User: A phenylalanine sits in a loop between cysteines at this site on a CHC2-type zinc finger domain-containing protein from the Parcubacteria group. What does a minibinder need to fit around it?

Target: MGAERHIKRLKWLLYSKNKQTSDKGRITQSDIEYAGSVPLEELVDVQLRTGGKTLFGLCPFHEERSPSFHIYPEQNRWHCFGCGESGDSITFIQLRQGLGFIEAVKYLTGLSV

Starting binder: QRRRLPNGRYYDLDYVLEELMPDVDYSPEEVAELIRNARRNARRNIRRLRAGRASPAERAKLRERLAMKIAMARHLGYPGADRYARILRELQ

Predicted starting complex, target first:
């Protein structure tokens, strides 16, 4: 429990330190890698149940009564077997917020949109 | 086989079946509804693919959606999923 929070904080600190030295406003590969690593369980705004090694719930992208939206925390990916959408944290934010790729990366890294 | 996913959006049936099937304990009511939904959506996607009016991007998305429906239905024990899998293979 505490170790996971500590590791997350260290990753953010390393990322933010490196970003202070990069070109302002431009998206780098490091930005993309960090954005994709933001845990989906912190981004998803629907109620989730534990299902073995996955989390699952009702899909935020289409209406349904049975849960078909799945998160695979070890891979940090999601799939909806109801509507067929899938992706990582960047794709999730693109669909959830209606953003393009660059804007979704900026959203996830805290950069100005 | 693992795939490099351009923009995180591409899957085929084998990848879904082998890597993504959920370890989830659905209720009998949830199973029944998921199978009904999979059948309905698979038929819809097949009709759209057969109509030949989808753009290449739309076609790729429809094929991915069909693969996910087939994989879920097969995982849930629906025997008709094999017919849909055959159709997907034919609708390249």
């Amino acid at each position: 429990m505490g170790a996971e929070r500590h590791i997350k904080r260290l990753k953010w600190l390393l990322y933010s330190k490196n970003k202070q030295t990069s070109d302002k406003g431009r998206i780098t590969q490091s930005d993309i890698e960090y954005a994709g690593s933001v845990p989906l369980e912190e981004l998803v705004d629907v109620q989730l149940r534990t299902g073995g090694k996955t989390l699952f719930g009702l899909c935020p992208f289409h209406e349904e009564r049975s849960p078909s939206f799945h998160i695979y925390p070890e891979q940090n990916r999601w799939h909806c077997f109801g509507c067929g959408e899938s992706g990582d944290s960047i794709t999730f934010i693109q669909l959830r917020q209606g953003l393009g790729f660059i804007e979704a990366v900026k959203y996830l890294t805290g950069l100005s949109v | 086989q693992r795939r490099r996913l351009p923009n995180g959006r591409y899957y085929d049936l084998d990848y879904v079946l082998e890597e993504l099937m959920p370890d989830v304990d659905y209720s009998p009511e949830e199973v029944a509804e998921l199978i009904r939904n999979a059948r309905r959506n698979a038929r819809r996607n097949i009709r759209r693919l057969r109509a030949g009016r989808a753009s290449p991007a739309e076609r790729a998305k429809l094929r991915e959606r069909l693969a996910m429906k087939i994989a879920m239905a097969r995982h849930l024990g629906y025997p008709g999923a094999d017919r849909y899998a055959r159709i997907l293979r034919e609708l390249q």

Reply: The starting design lays Met21, Pro22 and Met72 against that residue, target Phe81, while a binder loop and the second helix reach toward target His70 and Ser66. All structures and outcomes here are computed, reflecting predicted interface quality with no experiment behind them.

User: Good or bad for binding as a first step: Tyr26Val?

Reply: Bad, by prediction. Binder Tyr26 reaches from its loop to hydrogen-bond with target His70 and the backbone of Pro67. Valine has neither the reach nor the hydroxyl, which may explain why the variant has no reliable placement.

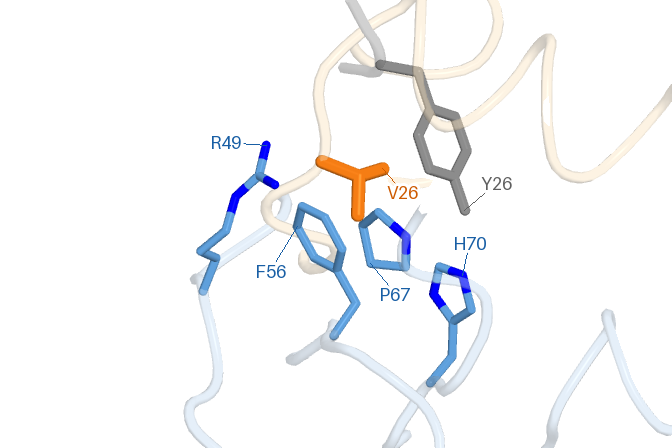
Tyr26Val overlaid on the earlier pose near target Pro67 and His70, with the old side chain gray, the new one orange and target residues blue. In every panel, a dashed line is a polar contact in that particular model; the text counts only contacts that most of the models share.

User: Is Glu30Leu likely to harm binding?

Reply: Yes, it is predicted to. Glu30, in the binder's second helix, forms a salt bridge with target Arg49 and rests against Pro67. Leucine cannot pair with a charge, and its own position is uncertain.

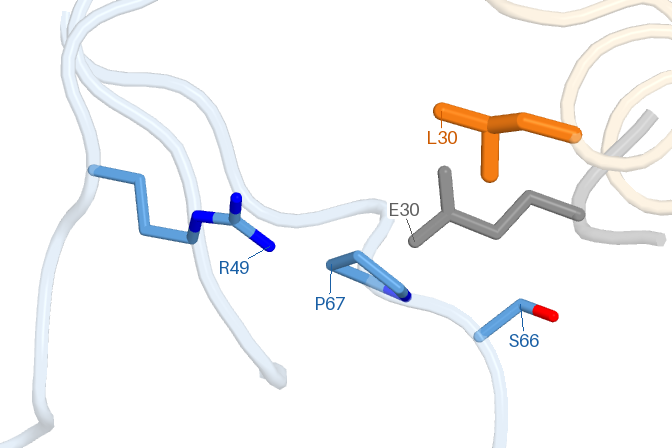
Glu30Leu beside target Arg49, Ser66 and Pro67.

User: Do Val24Pro and Arg65Asp together make the binder stickier?

Reply: No, about equally sticky in the model, so neither is kept. Binder Val24 lies against target Phe56 and His70. Binder Arg65, in the third helix, pairs with target Glu85, touches Gly84 and hydrogen-bonds to the Cys83 backbone. The new arrangement is too uncertain to explain the tie.

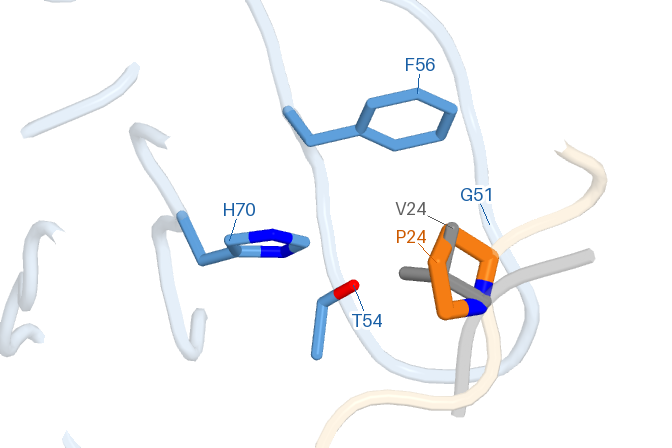
Val24Pro near target Phe56 and His70.

User: Is Val24Pro alone good or bad?

Reply: Bad for predicted binding, with no dependable pose. Proline may bend the binder loop away from target Phe56 and His70. Comparison with the previous step hints that Arg65Asp offsets this cost.

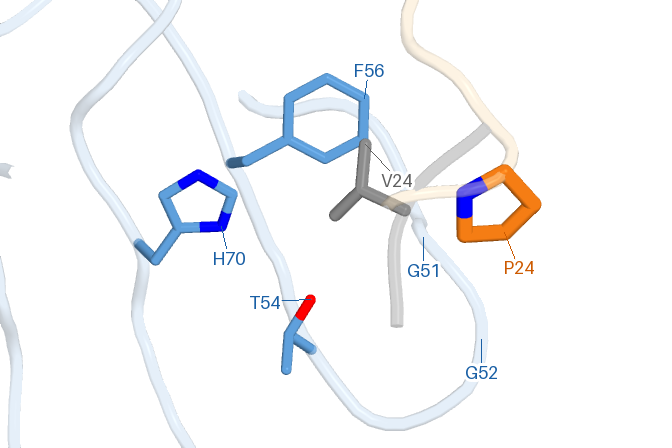
Val24Pro overlaid on the earlier pose near target Thr54, Phe56 and His70.

User: Are Tyr11Gln, Asp23Leu and Leu34Thr likely to be harmful together?

Reply: Yes, harm is expected. In the binder's loops, Tyr11 hydrogen-bonds to target Arg77 and lies against His79 and Ser86, while Asp23 grazes target Gly51 and Gly52. Leu34, in the second helix, touches target Ser66. The new contacts are unclear, and no single substitution can be blamed.

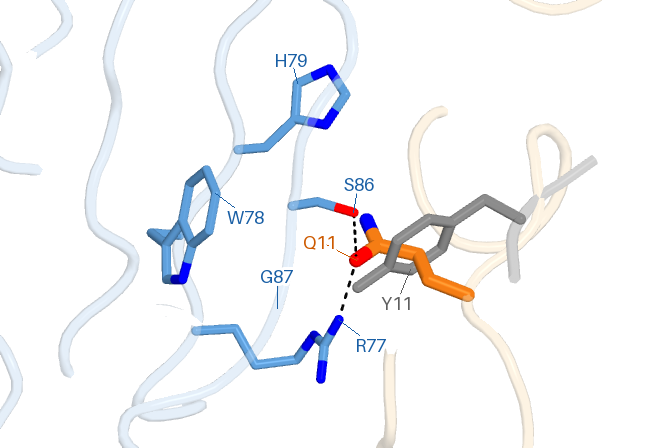
Tyr11Gln beside target Arg77, His79 and Ser86.

User: Do Tyr11His, Glu30Tyr and Met72Phe make it stickier?

Reply: No, less sticky as modelled. The binder gets a smaller ring by target Arg77, loses the charge facing Arg49, and trades a flexible side chain for a rigid ring by Phe81. Any of these might matter, but the variant cannot be placed reliably.

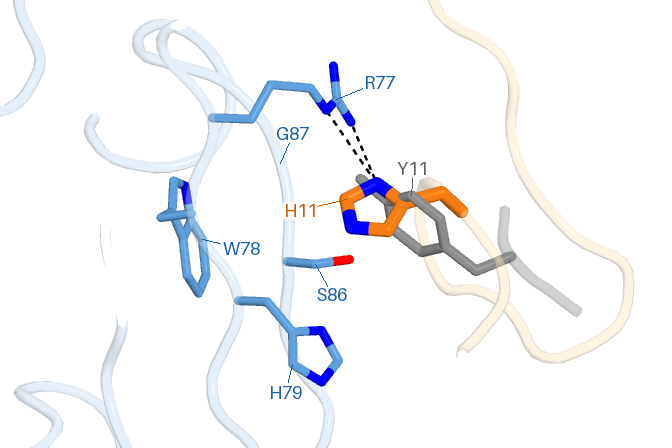
Tyr11His beside target Arg77, His79 and Ser86.

User: Good or bad for binding: Asp23Ser?

Reply: Neither, by prediction, and it is not kept. Serine hydrogen-bonds to the backbone of target Gly51, which aspartate only brushes. However, binder Leu20 loses its backbone hydrogen bond to target Tyr72, and binder Pro22 leaves target His70 and Phe81. The gain and losses plausibly cancel.

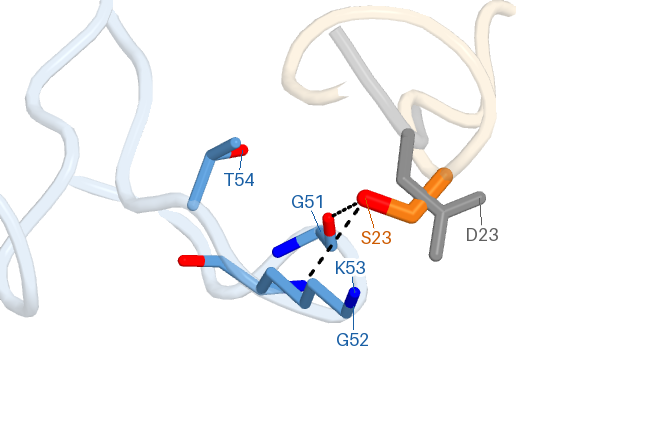
Asp23Ser beside target Gly51, Gly52 and Lys53.

User: Is Leu34Ser likely to hurt?

Reply: Yes, predicted binding weakens and the pose becomes doubtful. Binder Leu34 rests on target Ser66, and a small polar replacement probably fills that space poorly.

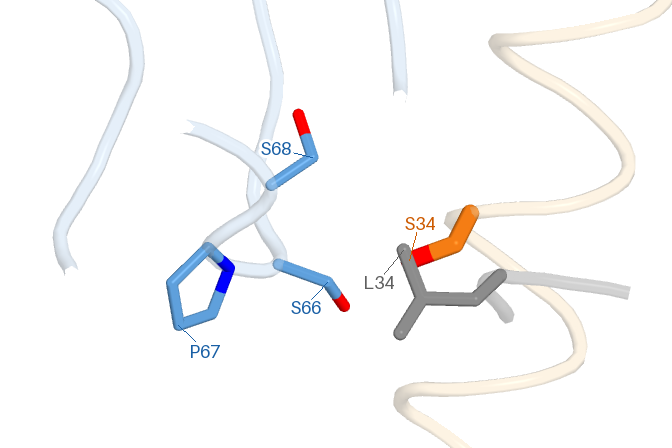
Leu34Ser near target Ser66, Pro67 and Ser68.

User: Does Glu30Tyr alone make the binder stickier?

Reply: No, it is computed to be less sticky, with no clear placement. Like leucine, tyrosine cannot form the salt bridge to target Arg49, suggesting that this position prefers an acid to neutral bulk.

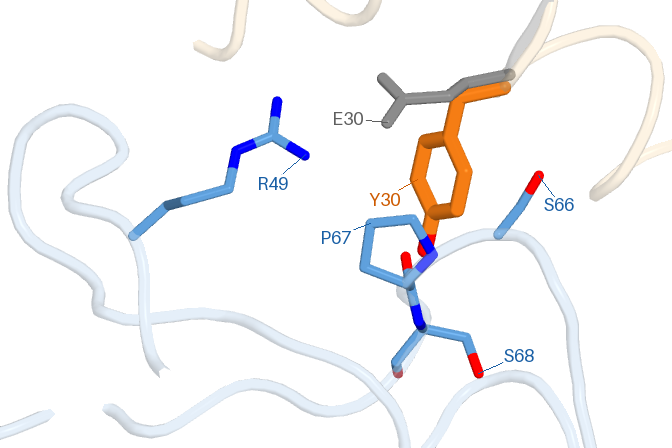
Glu30Tyr overlaid on the earlier pose near target Arg49 and Pro67.

User: Good or bad: Arg65Ser with Lys69Arg?

Reply: Neither in the prediction, so the starting design remains the current lead. Binder Ser65 only skims target Gly84, giving up arginine's bonds to Cys83 and Glu85. Where binder Lys69 touches target Gly82, arginine hydrogen-bonds to the backbone from Phe81 to Cys83. Binder Leu34 also reaches target Ser68, while binder Glu30 loses its salt bridge. These trades appear to balance.

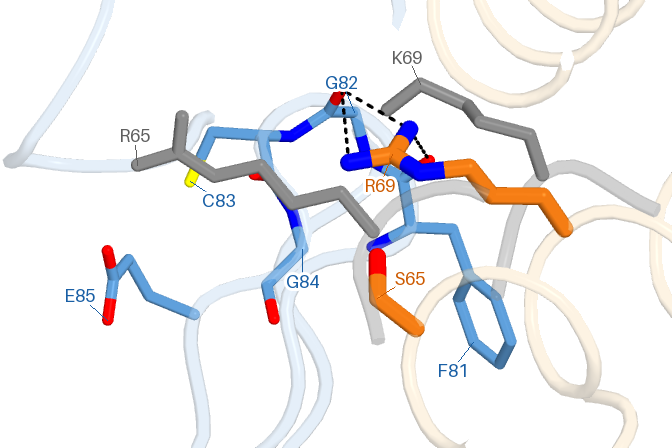
Lys69Arg and Arg65Ser along target Phe81 through Glu85.

User: Is Leu5Lys likely to be harmful?

Reply: No, it is predicted to help, and it joins the current lead. Leu5, in a binder loop, leans on target Arg77, whereas lysine hydrogen-bonds to target Ser86. A flexible side chain with a polar tip may suit this polar patch better.

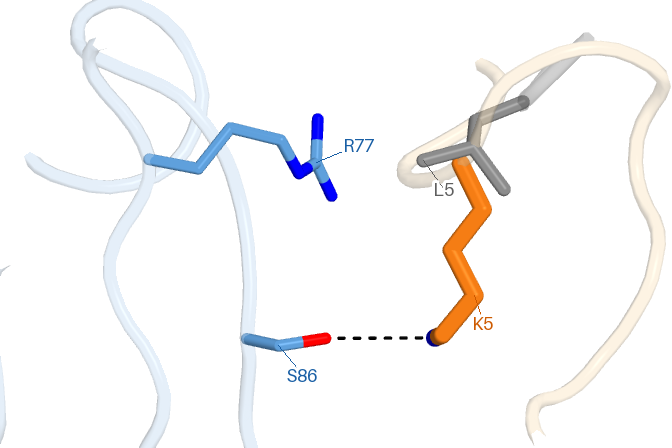
Leu5Lys with target Arg77 and Ser86.

User: Does Asp23Met make that design stickier?

Reply: No, far less sticky by prediction. In the current lead, binder Asp23 forms a backbone-to-backbone hydrogen bond with target Gly52. Methionine has the same backbone yet yields no trustworthy pose, so that contact alone does not explain the drop.

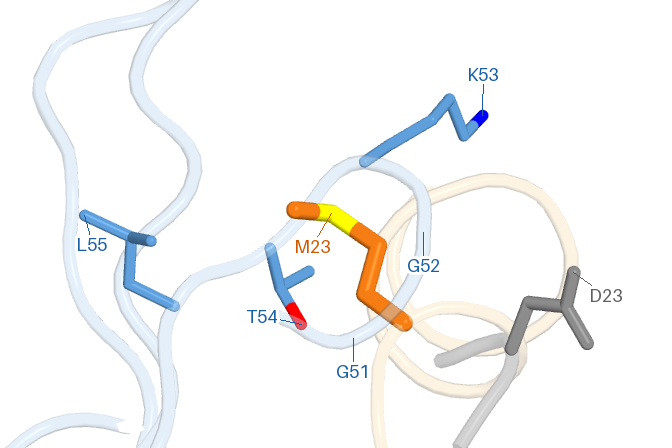
Asp23Met overlaid on the earlier pose near target Gly51, Gly52 and Lys53.

User: Good or bad: Asp23Pro with Glu33Lys?

Reply: Very bad for modelled binding, and the placement is uncertain. Glu33, in the binder's second helix, forms a salt bridge with target Arg65 and hydrogen-bonds to Ser66. Lysine would bring like charges together, while proline restricts the binder backbone facing target Gly52. Either could be responsible.

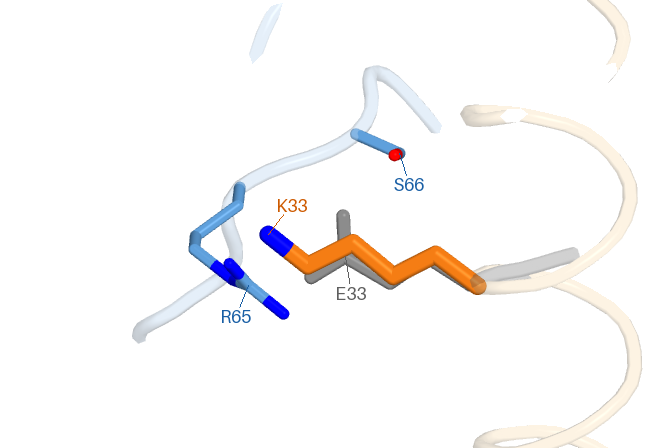
Glu33Lys overlaid on the earlier pose beside target Arg65 and Ser66.

User: Are Tyr11Phe, Asp23Thr and Glu33Tyr likely to do harm?

Reply: Yes, a large loss is predicted. Binder Tyr11 now just rests against target His79, which phenylalanine could also do. Removing the acids facing target Gly52 and Arg65 seems the likelier cause, but the substitutions come together and their contacts are unresolved.

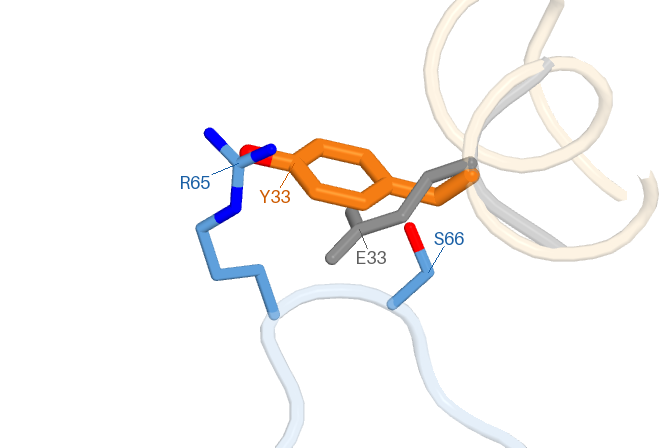
Glu33Tyr overlaid on the earlier pose beside target Arg65 and Ser66.

User: Does Lys69Gln make it stickier?

Reply: Yes, stickier in the model, and it carries forward. In the current lead, Lys69 on the third helix hardly meets the target's Phe81 loop. Glutamine hydrogen-bonds to the backbone of target Gly82, and binder Met68 gains contact with target Gly84. A neutral amide seems well matched to this exposed backbone.

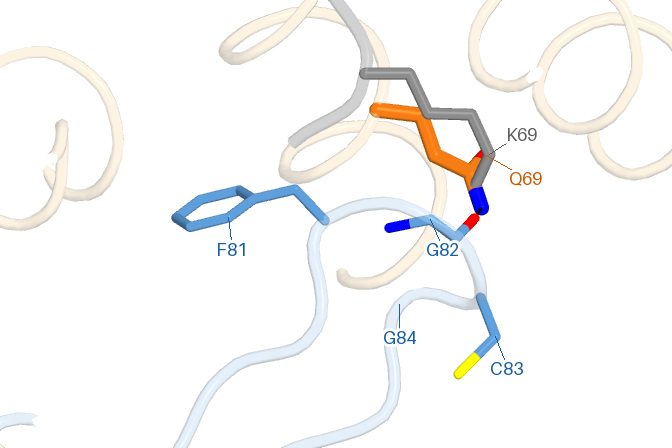
Lys69Gln beside target Phe81 through Gly84.

User: Good or bad for binding: Asp23Arg?

Reply: Very bad, by prediction, with no credible pose. Binder Asp23 only brushes target Gly51 and Gly52 here, so direct contacts explain little. Repulsion from nearby target Lys53 is possible, but would not account for methionine's similar result.

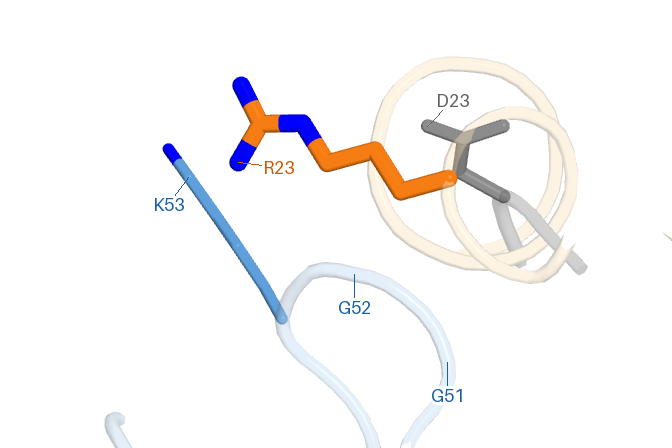
Asp23Arg overlaid on the earlier pose near target Gly51, Gly52 and Lys53.

User: Is Leu20Ser likely to be harmful?

Reply: Yes, weaker binding is expected. Leu20, in the binder's first helix, covers target His79 and hydrogen-bonds through its backbone to Tyr72. Serine merely touches target Tyr72, and the binder shifts. Its Asn37 and Arg40 reach target Gly82, and its Arg65 meets target His79. However, binder Tyr11, Pro22 and Tyr26 lose target His79, Phe81 and Pro67 respectively, apparently a poor exchange.

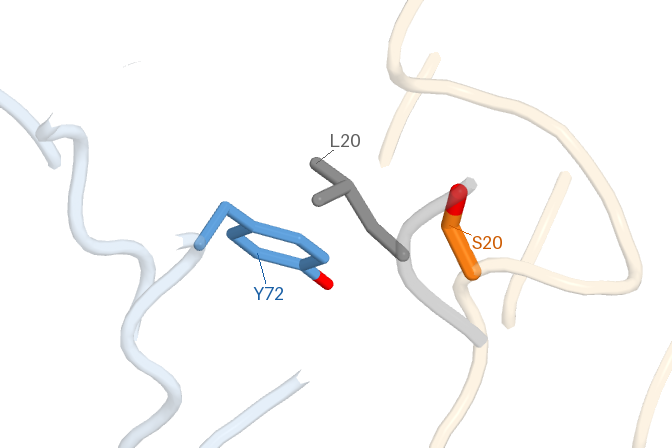
Leu20Ser beside target Tyr72, with the old binder overlaid on the new pose.

User: Do Glu33Asp and Met72Gln make it stickier?

Reply: Yes, stickier as computed, and both enter the current lead. Binder Asp33 keeps the salt bridge to target Arg65 and the hydrogen bond to Ser66, and also bonds to that serine's backbone. Binder Gln72 rests on target Phe81 as methionine does, while binder Leu34 loses target Ser68. The shorter acid may fit better, but this step does not isolate it.

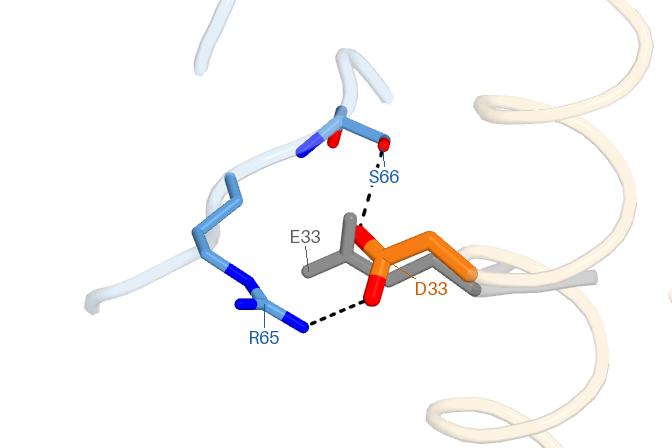
Glu33Asp with target Arg65 and Ser66.

User: Good or bad: Asp23Glu, Arg65Asp and Gln72Met?

Reply: Good for predicted binding, and all are kept. The binder shifts, and its Glu23 turns a glancing contact into a backbone-to-backbone hydrogen bond with target Gly51 while lying against Gly52. Binder Asp65 trades target Gly84 and Glu85 for contact with His79 and a hydrogen bond to Ser86. The restored Met72 stays on target Phe81.

In the binder's first helix, Tyr15 gains a hydrogen bond to target Gln75, and Glu19 a salt bridge to target Lys53. Binder Leu20 now leans on target Tyr72 instead of hydrogen-bonding to it, and both it and binder Tyr11 leave target His79. The benefit may come from this whole rearrangement.

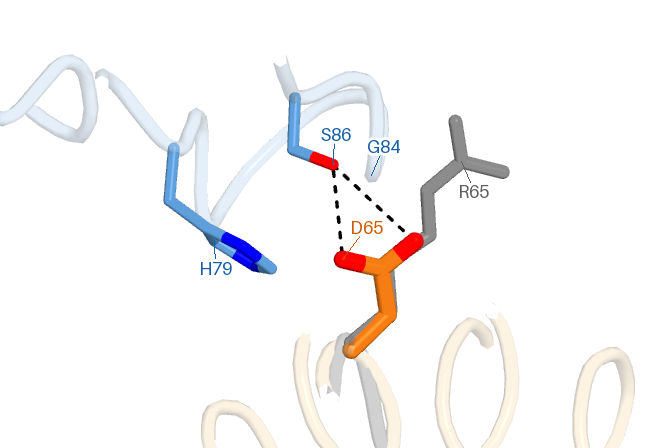
Arg65Asp near target His79, Gly84 and Ser86, with the old binder overlaid on the new pose.

User: Which design is best overall?

Reply: The one carrying Leu5Lys, Asp23Glu, Glu33Asp, Arg65Asp and Lys69Gln. It is predicted to bind far better than the start, with a confidently modelled interface.

Final binder: QRRRKPNGRYYDLDYVLEELMPEVDYSPEEVADLIRNARRNARRNIRRLRAGRASPAERAKLREDLAMQIAMARHLGYPGADRYARILRELQ

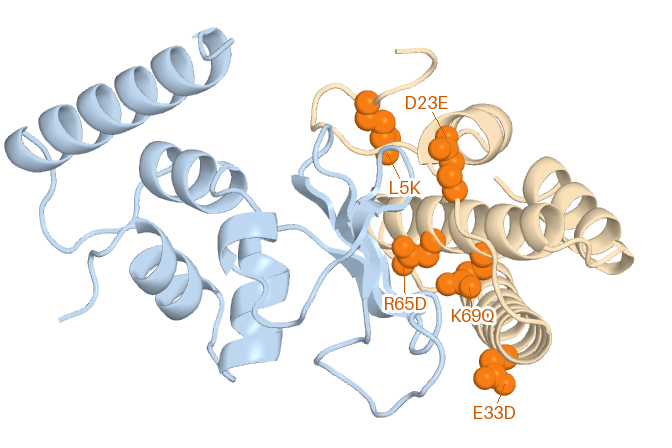
The whole final complex, with the target pale blue, the binder pale orange and side chains that differ from the start as orange spheres.

User: So what does this target want from a binder?

Reply: The predictions favor nonpolar side chains over the target's rings: binder Met68 and Met72 on Phe81, Leu20 on Tyr72, Pro22 on His70 and Val24 on Phe56. Around them they favor polar partners. Binder Arg40, Asn41 and Arg44 hydrogen-bond to the backbone of the target's Phe81 loop, binder Asp33 to target Ser66, and binder Lys61 and Asp65 to target Ser86, while binder Tyr15 and Glu19 engage target Gln75 and Lys53. Many of these positions are never varied, so their roles rest on the modelled structure alone.

Binder Lys5 and Gln69 each help when introduced, though neither shows a clear contact in the final pose. At binder position 23, the predictions favor an acid and tolerate serine, but strongly disfavor methionine and arginine. They also argue against proline at 24, shrinking Leu20, Tyr26 or Leu34, neutral bulk at 30 and, less certainly, losing the acid at 33.